# Reshaping a nanobody against an Hpt domain

The target is an Hpt domain-containing protein from Hyphomonadaceae: MGKAKPIEIITPPNVLKAKLGGPLSLNSEDAIQRAEQALENLADEFDNWLDDELCRLEAAWDAGRALNDRENQLTAVYGASHDLKGLATTYGYPLITRYADSLCKLIADEPLRQIAPANLITAHIHACRTAMRDEIKSIDHPIGVALATELEAHVSKIRATQDA

The starting nanobody, numbered sequentially rather than by antibody convention: QVQLQESGGGLVQPGGSLRLSCAASGLTSNFYIMSWYRQAPGKERELVATTISGDSNTQYADSVKGRFTISRDNAKNTVSLQMNSLKPEDTAVYYCNLELYTRDGKEEYWGQGTQVTVSS

The two are predicted to dock like this:
């Protein structure tokens, strides 16, 4: 059994538990109201955490432009986009997961990093920011899906040239 | 209001050392790039070193690699530039630059500069 208890190490993922913790009222309308408020508070925190990751991605891409250290730059961009891919759907933005996954595929391998166009990397990052700014939360959003499809097509074309 | 305060400049002999410091106050985001630039008389301003908040990545101009070290104290939002093995060609006004990343966009700030003079 390891320990007395997993001390509730305060982390953002524990906010819902804290807001719903303890016995809920037997009045079902009171319980529903508390659950609804907890979900709204959690959604606000998800937006803040996702925005932090997006700022990190944006800063990582900008940081290497002046010193032409592309490998270190793309390592930082990959790490930030990989984290974003892992978080975005859970935080309510499934199309950002798609954009971040496409960016990861573009810059995951060293051969691809050598030829990945800077404007295509920029387009992926801008797509993520736009989805968050415009609160594009539906995986079926017509403009958001069209953008994802276009980005993925460009990445596929570049990946196919490496297989030649 | 974001403000940058530079310090640590001065006169030093060739081969000597100086440590520059830049303290940022009033930051509205935890995500920023801090850089040192320098400008010698009659020359264009050039990037010397850069570091990113929340990341250990640091980058240097070729002319200073191995001699200068940029470091960051996130608790104080302070960036330092340790300059060793100084040469007369390092003589310049050194400027702190901050690029701050917020939901409303990127904001850029400059310090007033601090003089470094390397002379025998």
């Amino acid at each position: 059994m390891g320990k007395a208890k997993p001390i509730e190490i305060i982390t953002p993922p524990n906010v819902l538990k804290a807001k719903l913790g303890g016995p809920l009222s037997l009045n079902s309308e009171d319980a529903i109201q508390r659950a609804e408020q907890a979900l709204e508070n959690l959604a606000d925190e998800f937006d803040n955490w996702l925005d932090d990751e997006l700022c990190r991605l944006e800063a990582a891409w900008d940081a290497g432009r002046a010193l032409n250290d592309r490998e270190n730059q793309l390592t930082a961009v990959y790490g930030a986009s990989h984290d974003l891919k892992g978080l975005a759907t859970t935080y309510g933005y499934p199309l950002i997961t798609r954009y971040a996954d496409s960016l990861c595929k573009l810059i995951a391998d060293e051969p691809l990093r050598q030829i990945a166009p800077a404007n295509l990397i920029t387009a992926h990052i801008h797509a993520c920011r736009t989805a968050m700014r415009d609160e594009i939360k539906s995986i079926d959003h017509p403009i958001g899906v069209a953008l994802a499809t276009e980005l993925e097509a460009h990445v596929s074309k570049i990946r196919a040239t490496q297989d030649a | 209001q974001v403000q940058l305060q530079e310090s640590g400049g001065g006169l030093v002999q060739p081969g000597g050392s100086l440590r520059l410091s830049c303290a940022a106050s009033g930051l509205t985001s935890n995500f920023y790039i801090m850089s040192w630039y320098r400008q010698a008389p009659g020359k264009e301003r050039e990037l010397v070193a850069t570091t990113i908040s929340g990341d250990s990545n640091t980058q240097y101009a070729d002319s200073v690699k191995g001699r200068f070290t940029i470091s960051r104290d996130n608790a104080k939002n302070t960036v330092s530039l340790q300059m060793n093995s100084l040469k007369p060609e390092d003589t310049a006004v050194y400027y702190c630059n901050l690029e701050l990343y917020t939901r409303d966009g990127k904001e850029e700030y400059w310090g007033q500069g601090t003089q470094v003079t390397v002379s025998s």

The site is largely helical. It runs from an acidic end (D47, D51, D52), past C55 and R56, over the small side chains of A59 and A63 beside D62, to a loop carrying L67 and D69. The nanobody lays CDR1 across the middle, CDR2 toward the loop and CDR3 toward the acidic end. All structures and binding outcomes here are computed, and none has been measured.

## CDR1 and the central helix

Round 1 makes N30R and F31I. Binder N30 has no stable partner, while F31 rests against target D52, C55 and R56. The predicted effect is strongly positive, and both substitutions are kept. R30 forms a salt bridge with target D52, and I31 stays on C55 and R56. Either the complementary charge or the more compact hydrophobic side chain could be responsible.

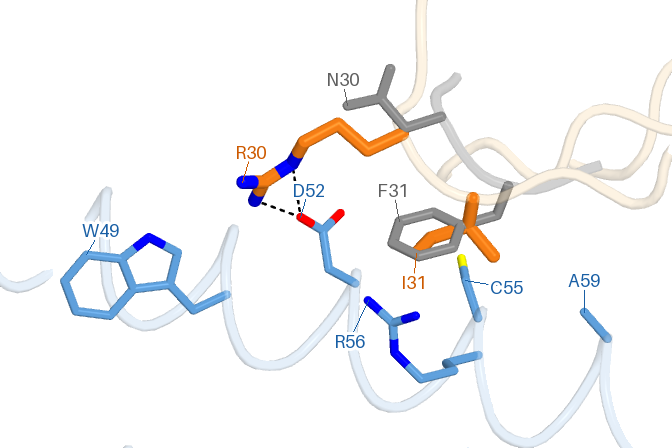
F31I and N30R near target D52, C55 and R56, with old side chains gray, new ones orange and target residues blue. In every panel, a dashed line is a polar contact in that particular model; only those that persist from model to model count as bonds in the text.

Round 2 tries I31D and T102I, where I31 lies on target C55 and R56 and T102 grazes C55. This variant is predicted to bind much more weakly. I102 still only grazes the cysteine, but D31 sits close to target D52, and binder K106 approaches target R65. Repulsion between like charges is a plausible cause.

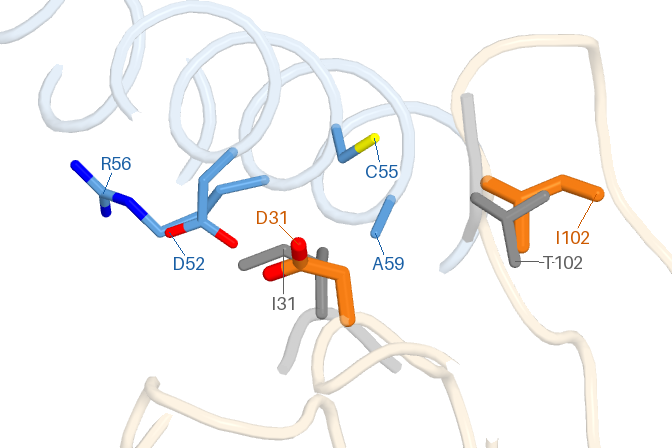
I31D and T102I beside target D52, C55 and R56.

Round 3 combines I31T, I33N and S53H. Alongside I31, binder I33 covers target A59, D62 and A63, and the S53 backbone hydrogen-bonds to target R56. The predicted effect is negative. T31 holds only C55, N33 bonds to the A59 backbone, H53 leans on R56, and binder I52 leaves A59. The new contacts apparently do not repay the lost hydrophobic packing.

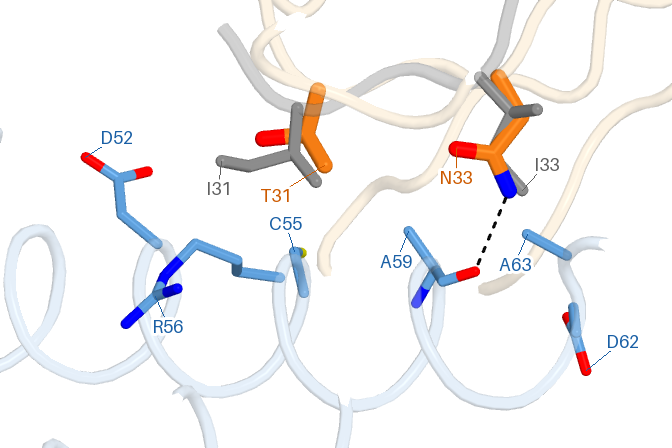
I31T and I33N with target C55, R56, A59 and A63.

Round 4 brings I31L, over target C55 and R56, with D55N and N57H. Binder D55 skims target A76, and N57 skims N72, T75 and A76. Binding is predicted to be far weaker. The nanobody cannot be placed reliably, so there are no contacts to explain why.

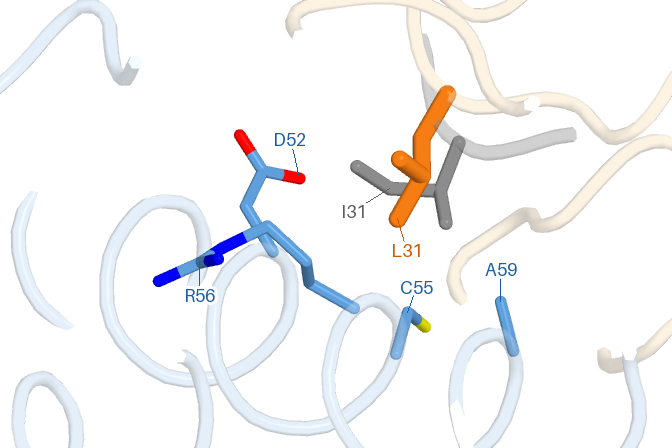
I31L beside target D52, C55, R56 and A59.

## CDR2, from the target's loop to the helix

In round 5 the substitutions are Q59R, E99Q and T102S. Binder Q59 hydrogen-bonds to the backbone of target A63, E99 has no consistent partner, and T102 brushes C55. The variant is predicted to bind more tightly and becomes the best design so far. R59 lies against target D69 and N72, while Q99 and S102 touch only lightly. Binder R103 trades its salt bridge with target D51 for a hydrogen bond from its own backbone. A more positive binder may suit this acidic surface.

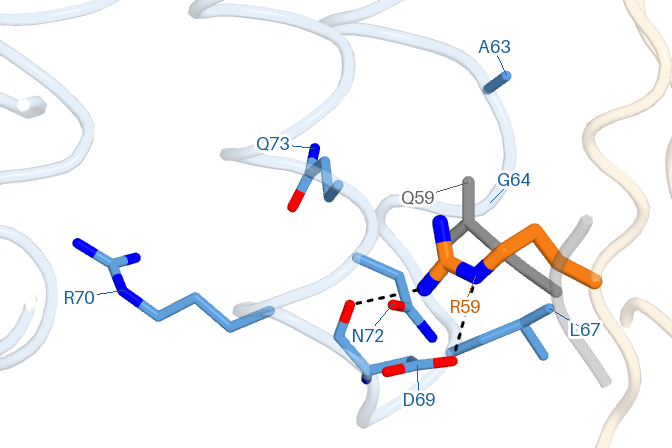
Q59R among target A63, L67, D69 and N72.

Round 6 tests I52V and N57Y. Binder I52 sits on target A59 and A63, and N57 just reaches A76. The predicted effect is about neutral, and neither is kept. Y57 settles onto target T75 and A76 while the shorter V52 loosens from its alanines, so a gain and a loss may cancel.

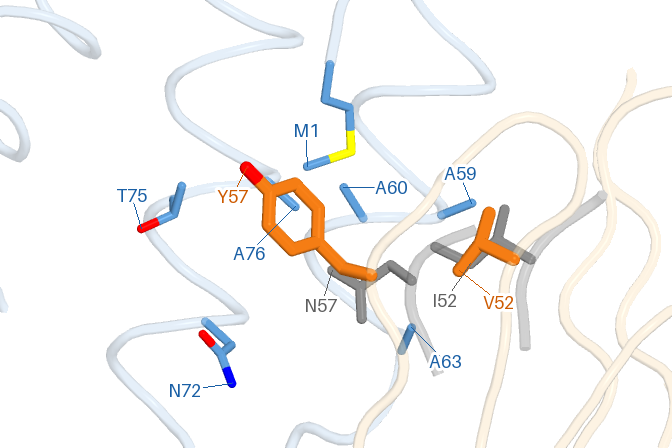
N57Y and I52V with target A59, A63, T75 and A76.

Round 7 makes I31G, S53A and G54A. Binder I31 currently contacts target D52, C55 and R56, S53 has no lasting contact, and G54 grazes R56. The predicted effect is strongly negative. G31 only skims the helix and neither alanine engages. The nanobody shifts, bringing its S29 and R30 onto the target but lifting its L47 off target L67. Removing the isoleucine side chain may unseat CDR1.

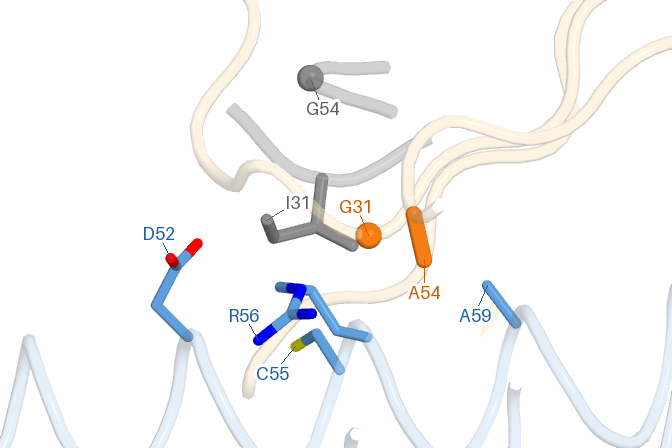
I31G and G54A near target D52, C55 and R56.

## CDR3 and the surface around target D62

Round 8 pairs Y101F with R103P. Binder Y101 spreads over target C55, E58, A59 and D62 and hydrogen-bonds to D62, while the R103 backbone bonds to target D51. The pair is predicted to bind much more weakly, with no dependable arrangement of the complex. Phenylalanine lacks the hydroxyl and proline the backbone NH, so both bonds are plausibly lost.

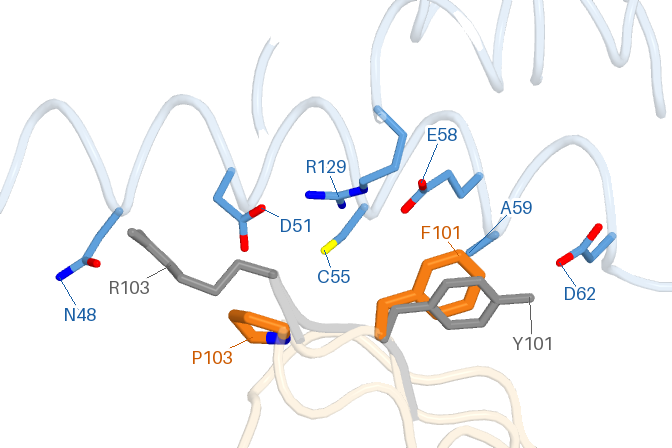
Y101F and R103P overlaid on the earlier pose, near target D51, C55 and D62.

Round 9 changes the same tyrosine with Y101R and adds R59E, where the arginine meets target D69 and N72. The predicted effect is large and negative, and the binding mode is uncertain. Glutamate could be repelled by D69, and arginine may be a poor replacement for the ring.

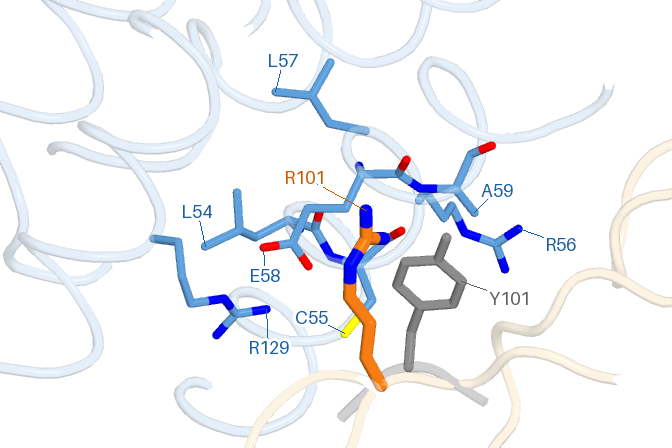
Y101R overlaid on the earlier pose, beside target C55, E58 and A59.

Round 10 combines Y101D, at the tyrosine bonded to target D62, with T50M, at a threonine that brushes target A63, G64 and L67. Predicted binding is far weaker, and no convincing complex emerges. Aspartate would remove the ring and put a negative charge near target E58 and D62, though methionine may contribute too.

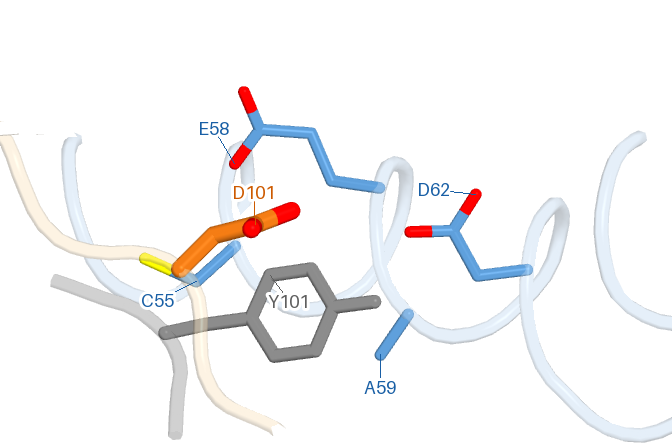
Y101D overlaid on the earlier pose, near target E58, A59 and D62.

## The alanine patch and its borders

Round 11 tries I31A and I52L. Binder I31 covers target D52, C55 and R56, and I52 covers A59 and A63. The predicted effect is strongly negative, leaving the nanobody's position unresolved. Alanine may be too small, and leucine's different branching may fit poorly.

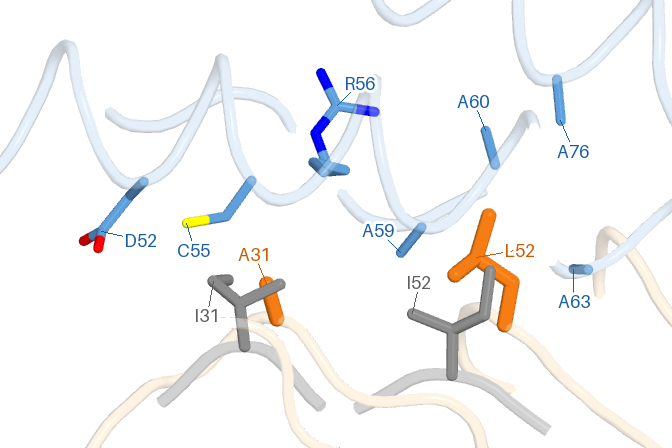
I31A and I52L with target C55, R56, A59 and A63.

Round 12 joins I33R to the reversions R30N and R59Q. In the current model, binder R30 has no stable partner, I33 covers target A59, D62 and A63, and R59 meets D69 and N72. The variant is predicted to bind more weakly. R33 bonds to the A59 backbone and rests on A63, which binder I52 loses. N30 stays free and Q59 touches only lightly, although binder N57 gains a bond to the target's N72 backbone. Looser CDR2 packing may account for the decline.

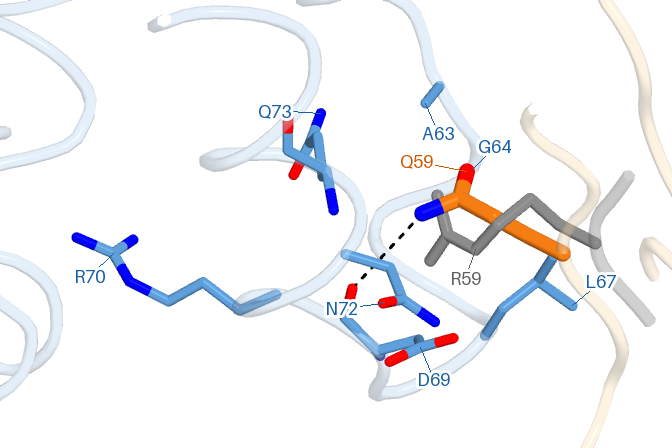
R59Q among target A63, L67, D69 and N72.

Round 13 makes T50N, G54L and R103F. Binder T50 skims target A63, G64 and L67, G54 skims R56, and the R103 backbone bonds to D51. Much weaker binding is predicted. The nanobody docks differently, with F103 against target A123, E150, L151 and H154, L54 grazing P142 and A146, and N50 unengaged. Losing the arginine may make the acidic site less attractive.

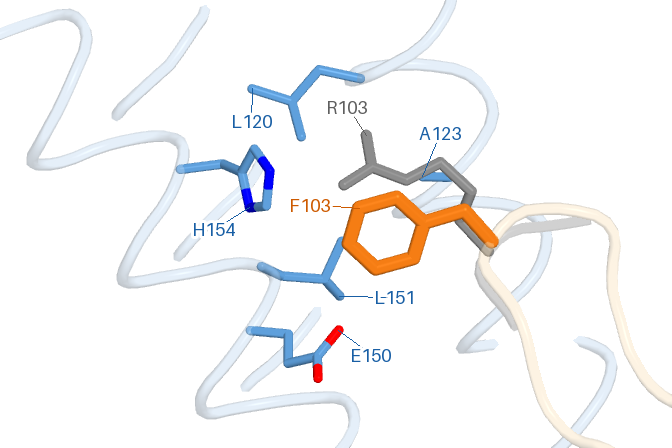
R103F near target A123, E150, L151 and H154, with the old binder overlaid on the new pose.

Round 14 introduces D55V and R59H. Binder D55 has no regular partner, and R59 lies on target D69 and N72. The predicted effect is positive, making this the best design so far. V55 rests on target R56, while H59 nestles against A63, G64, N72 and Q73 and hydrogen-bonds to D69. Binder T50 now presses on target A63, and N57 bonds to N72 and contacts A76. Together, the substitutions seem to seat CDR2 more closely.

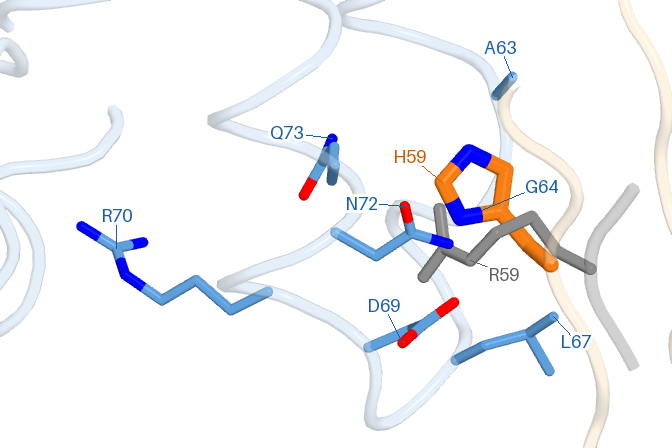
R59H among target A63, G64, D69, N72 and Q73.

## CDR3 and the acidic edge

Round 15 combines I31H, R103H and K106L. Binder I31 covers target D52, C55 and R56, R103 bonds to D51 and the D47 backbone, and K106 forms a salt bridge with D62. The predicted effect is strongly negative, with no trustworthy placement. Removing positive charges that face acidic residues is a likely cost, though I31H could also matter.

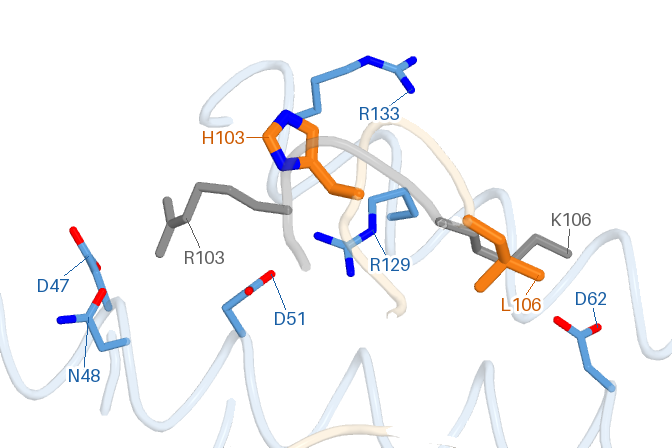
R103H and K106L overlaid on the earlier pose, near target D47, D51 and D62.

Round 16 tests T50I, S53P and Y101F. Binder T50 sits on target A63, S53 brushes R56, and Y101 bonds to D62. The variant is predicted to bind far more weakly. F101 keeps the ring's packing but loses the hydrogen bond. I50 meets target L67 and P53 grazes A59, while binder I52 loses A59, V55 loses R56 and N57 loses its bond to N72. Both the missing hydroxyl and a disturbed CDR2 may contribute.

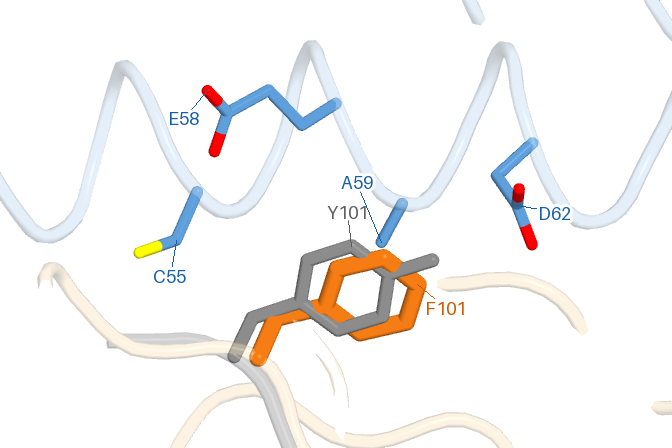
Y101F against target C55, E58, A59 and D62.

Round 17 makes Y101F, S102A and R103E. Binder Y101 bonds to target D62, S102 skims D51, C55 and R129, and R103 holds D47 and D51. The predicted effect is heavily negative, and the model settles on no clear complex. The hydroxyl is gone, and glutamate would probably be repelled by the target's aspartates.

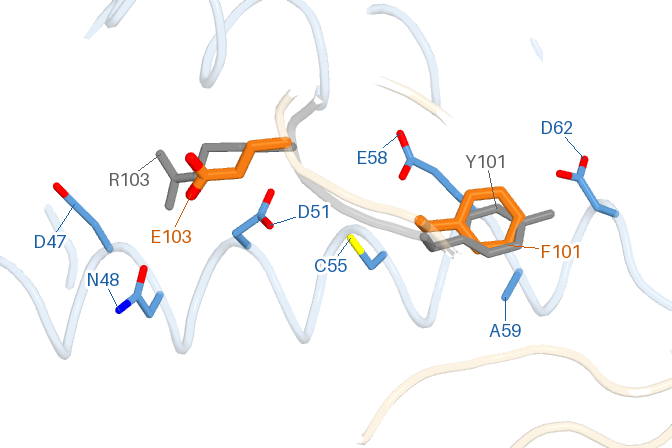
Y101F and R103E overlaid on the earlier pose, near target D47, D51 and D62.

Round 18 pairs H59T with Y101V, replacing rings that lie against the target and bond to its D69 and D62, respectively. Binding is predicted to be much weaker, with no reliable orientation. These short, branched side chains probably cannot span the same surfaces.

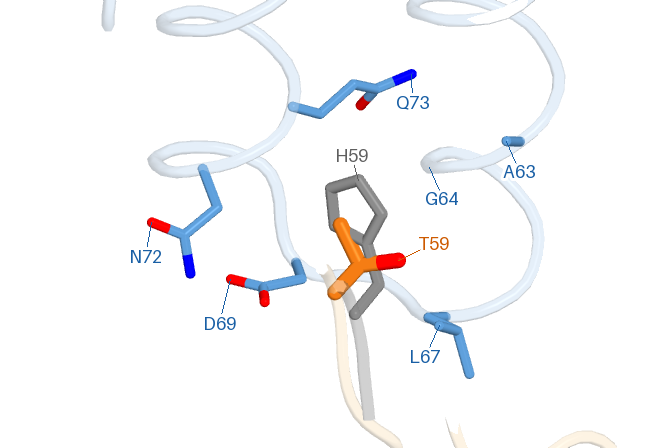
H59T among target A63, G64, D69 and N72.

## The interface as a whole

The best design overall comes from round 14 and carries N30R, F31I, D55V, Q59H, E99Q and T102S. Its interface is confidently modelled, and it is predicted to bind far more tightly than the start.

Its sequence: QVQLQESGGGLVQPGGSLRLSCAASGLTSRIYIMSWYRQAPGKERELVATTISGVSNTHYADSVKGRFTISRDNAKNTVSLQMNSLKPEDTAVYYCNLQLYSRDGKEEYWGQGTQVTVSS

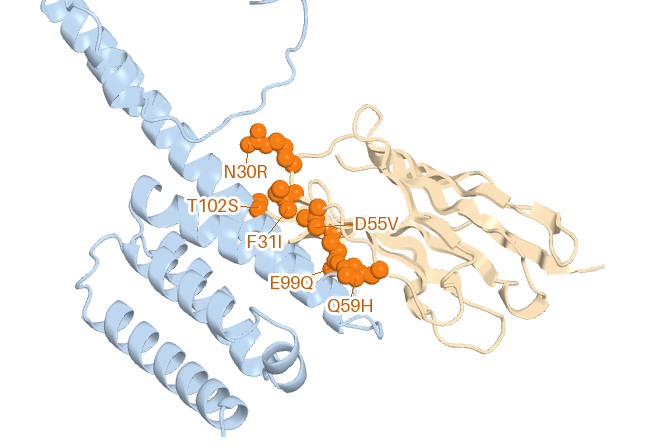
The final complex, with the target pale blue, the binder pale orange and side chains that differ from the start as orange spheres.

Because substitutions always come in groups here, preferences at single positions are inferences. The predictions favor a branched hydrophobic centre on the binder: I31 over target C55 and R56, V55 on R56, and I33 and I52 over A59 and A63. They favor rings that both pack and hydrogen-bond, with Y101 reaching target D62 and H59 reaching D69, supported by binder N57 at target N72. Around these, they favor basic side chains, with R30, R103 and K106 facing target D52, D51 and D62.

The predictions argue against acidic residues at binder positions 31, 59, 101 and 103, against shrinking I31, and against making I33 polar. Even conservative changes deserve caution, since every variant that replaces I31, Y101 or R103 is predicted to bind more weakly.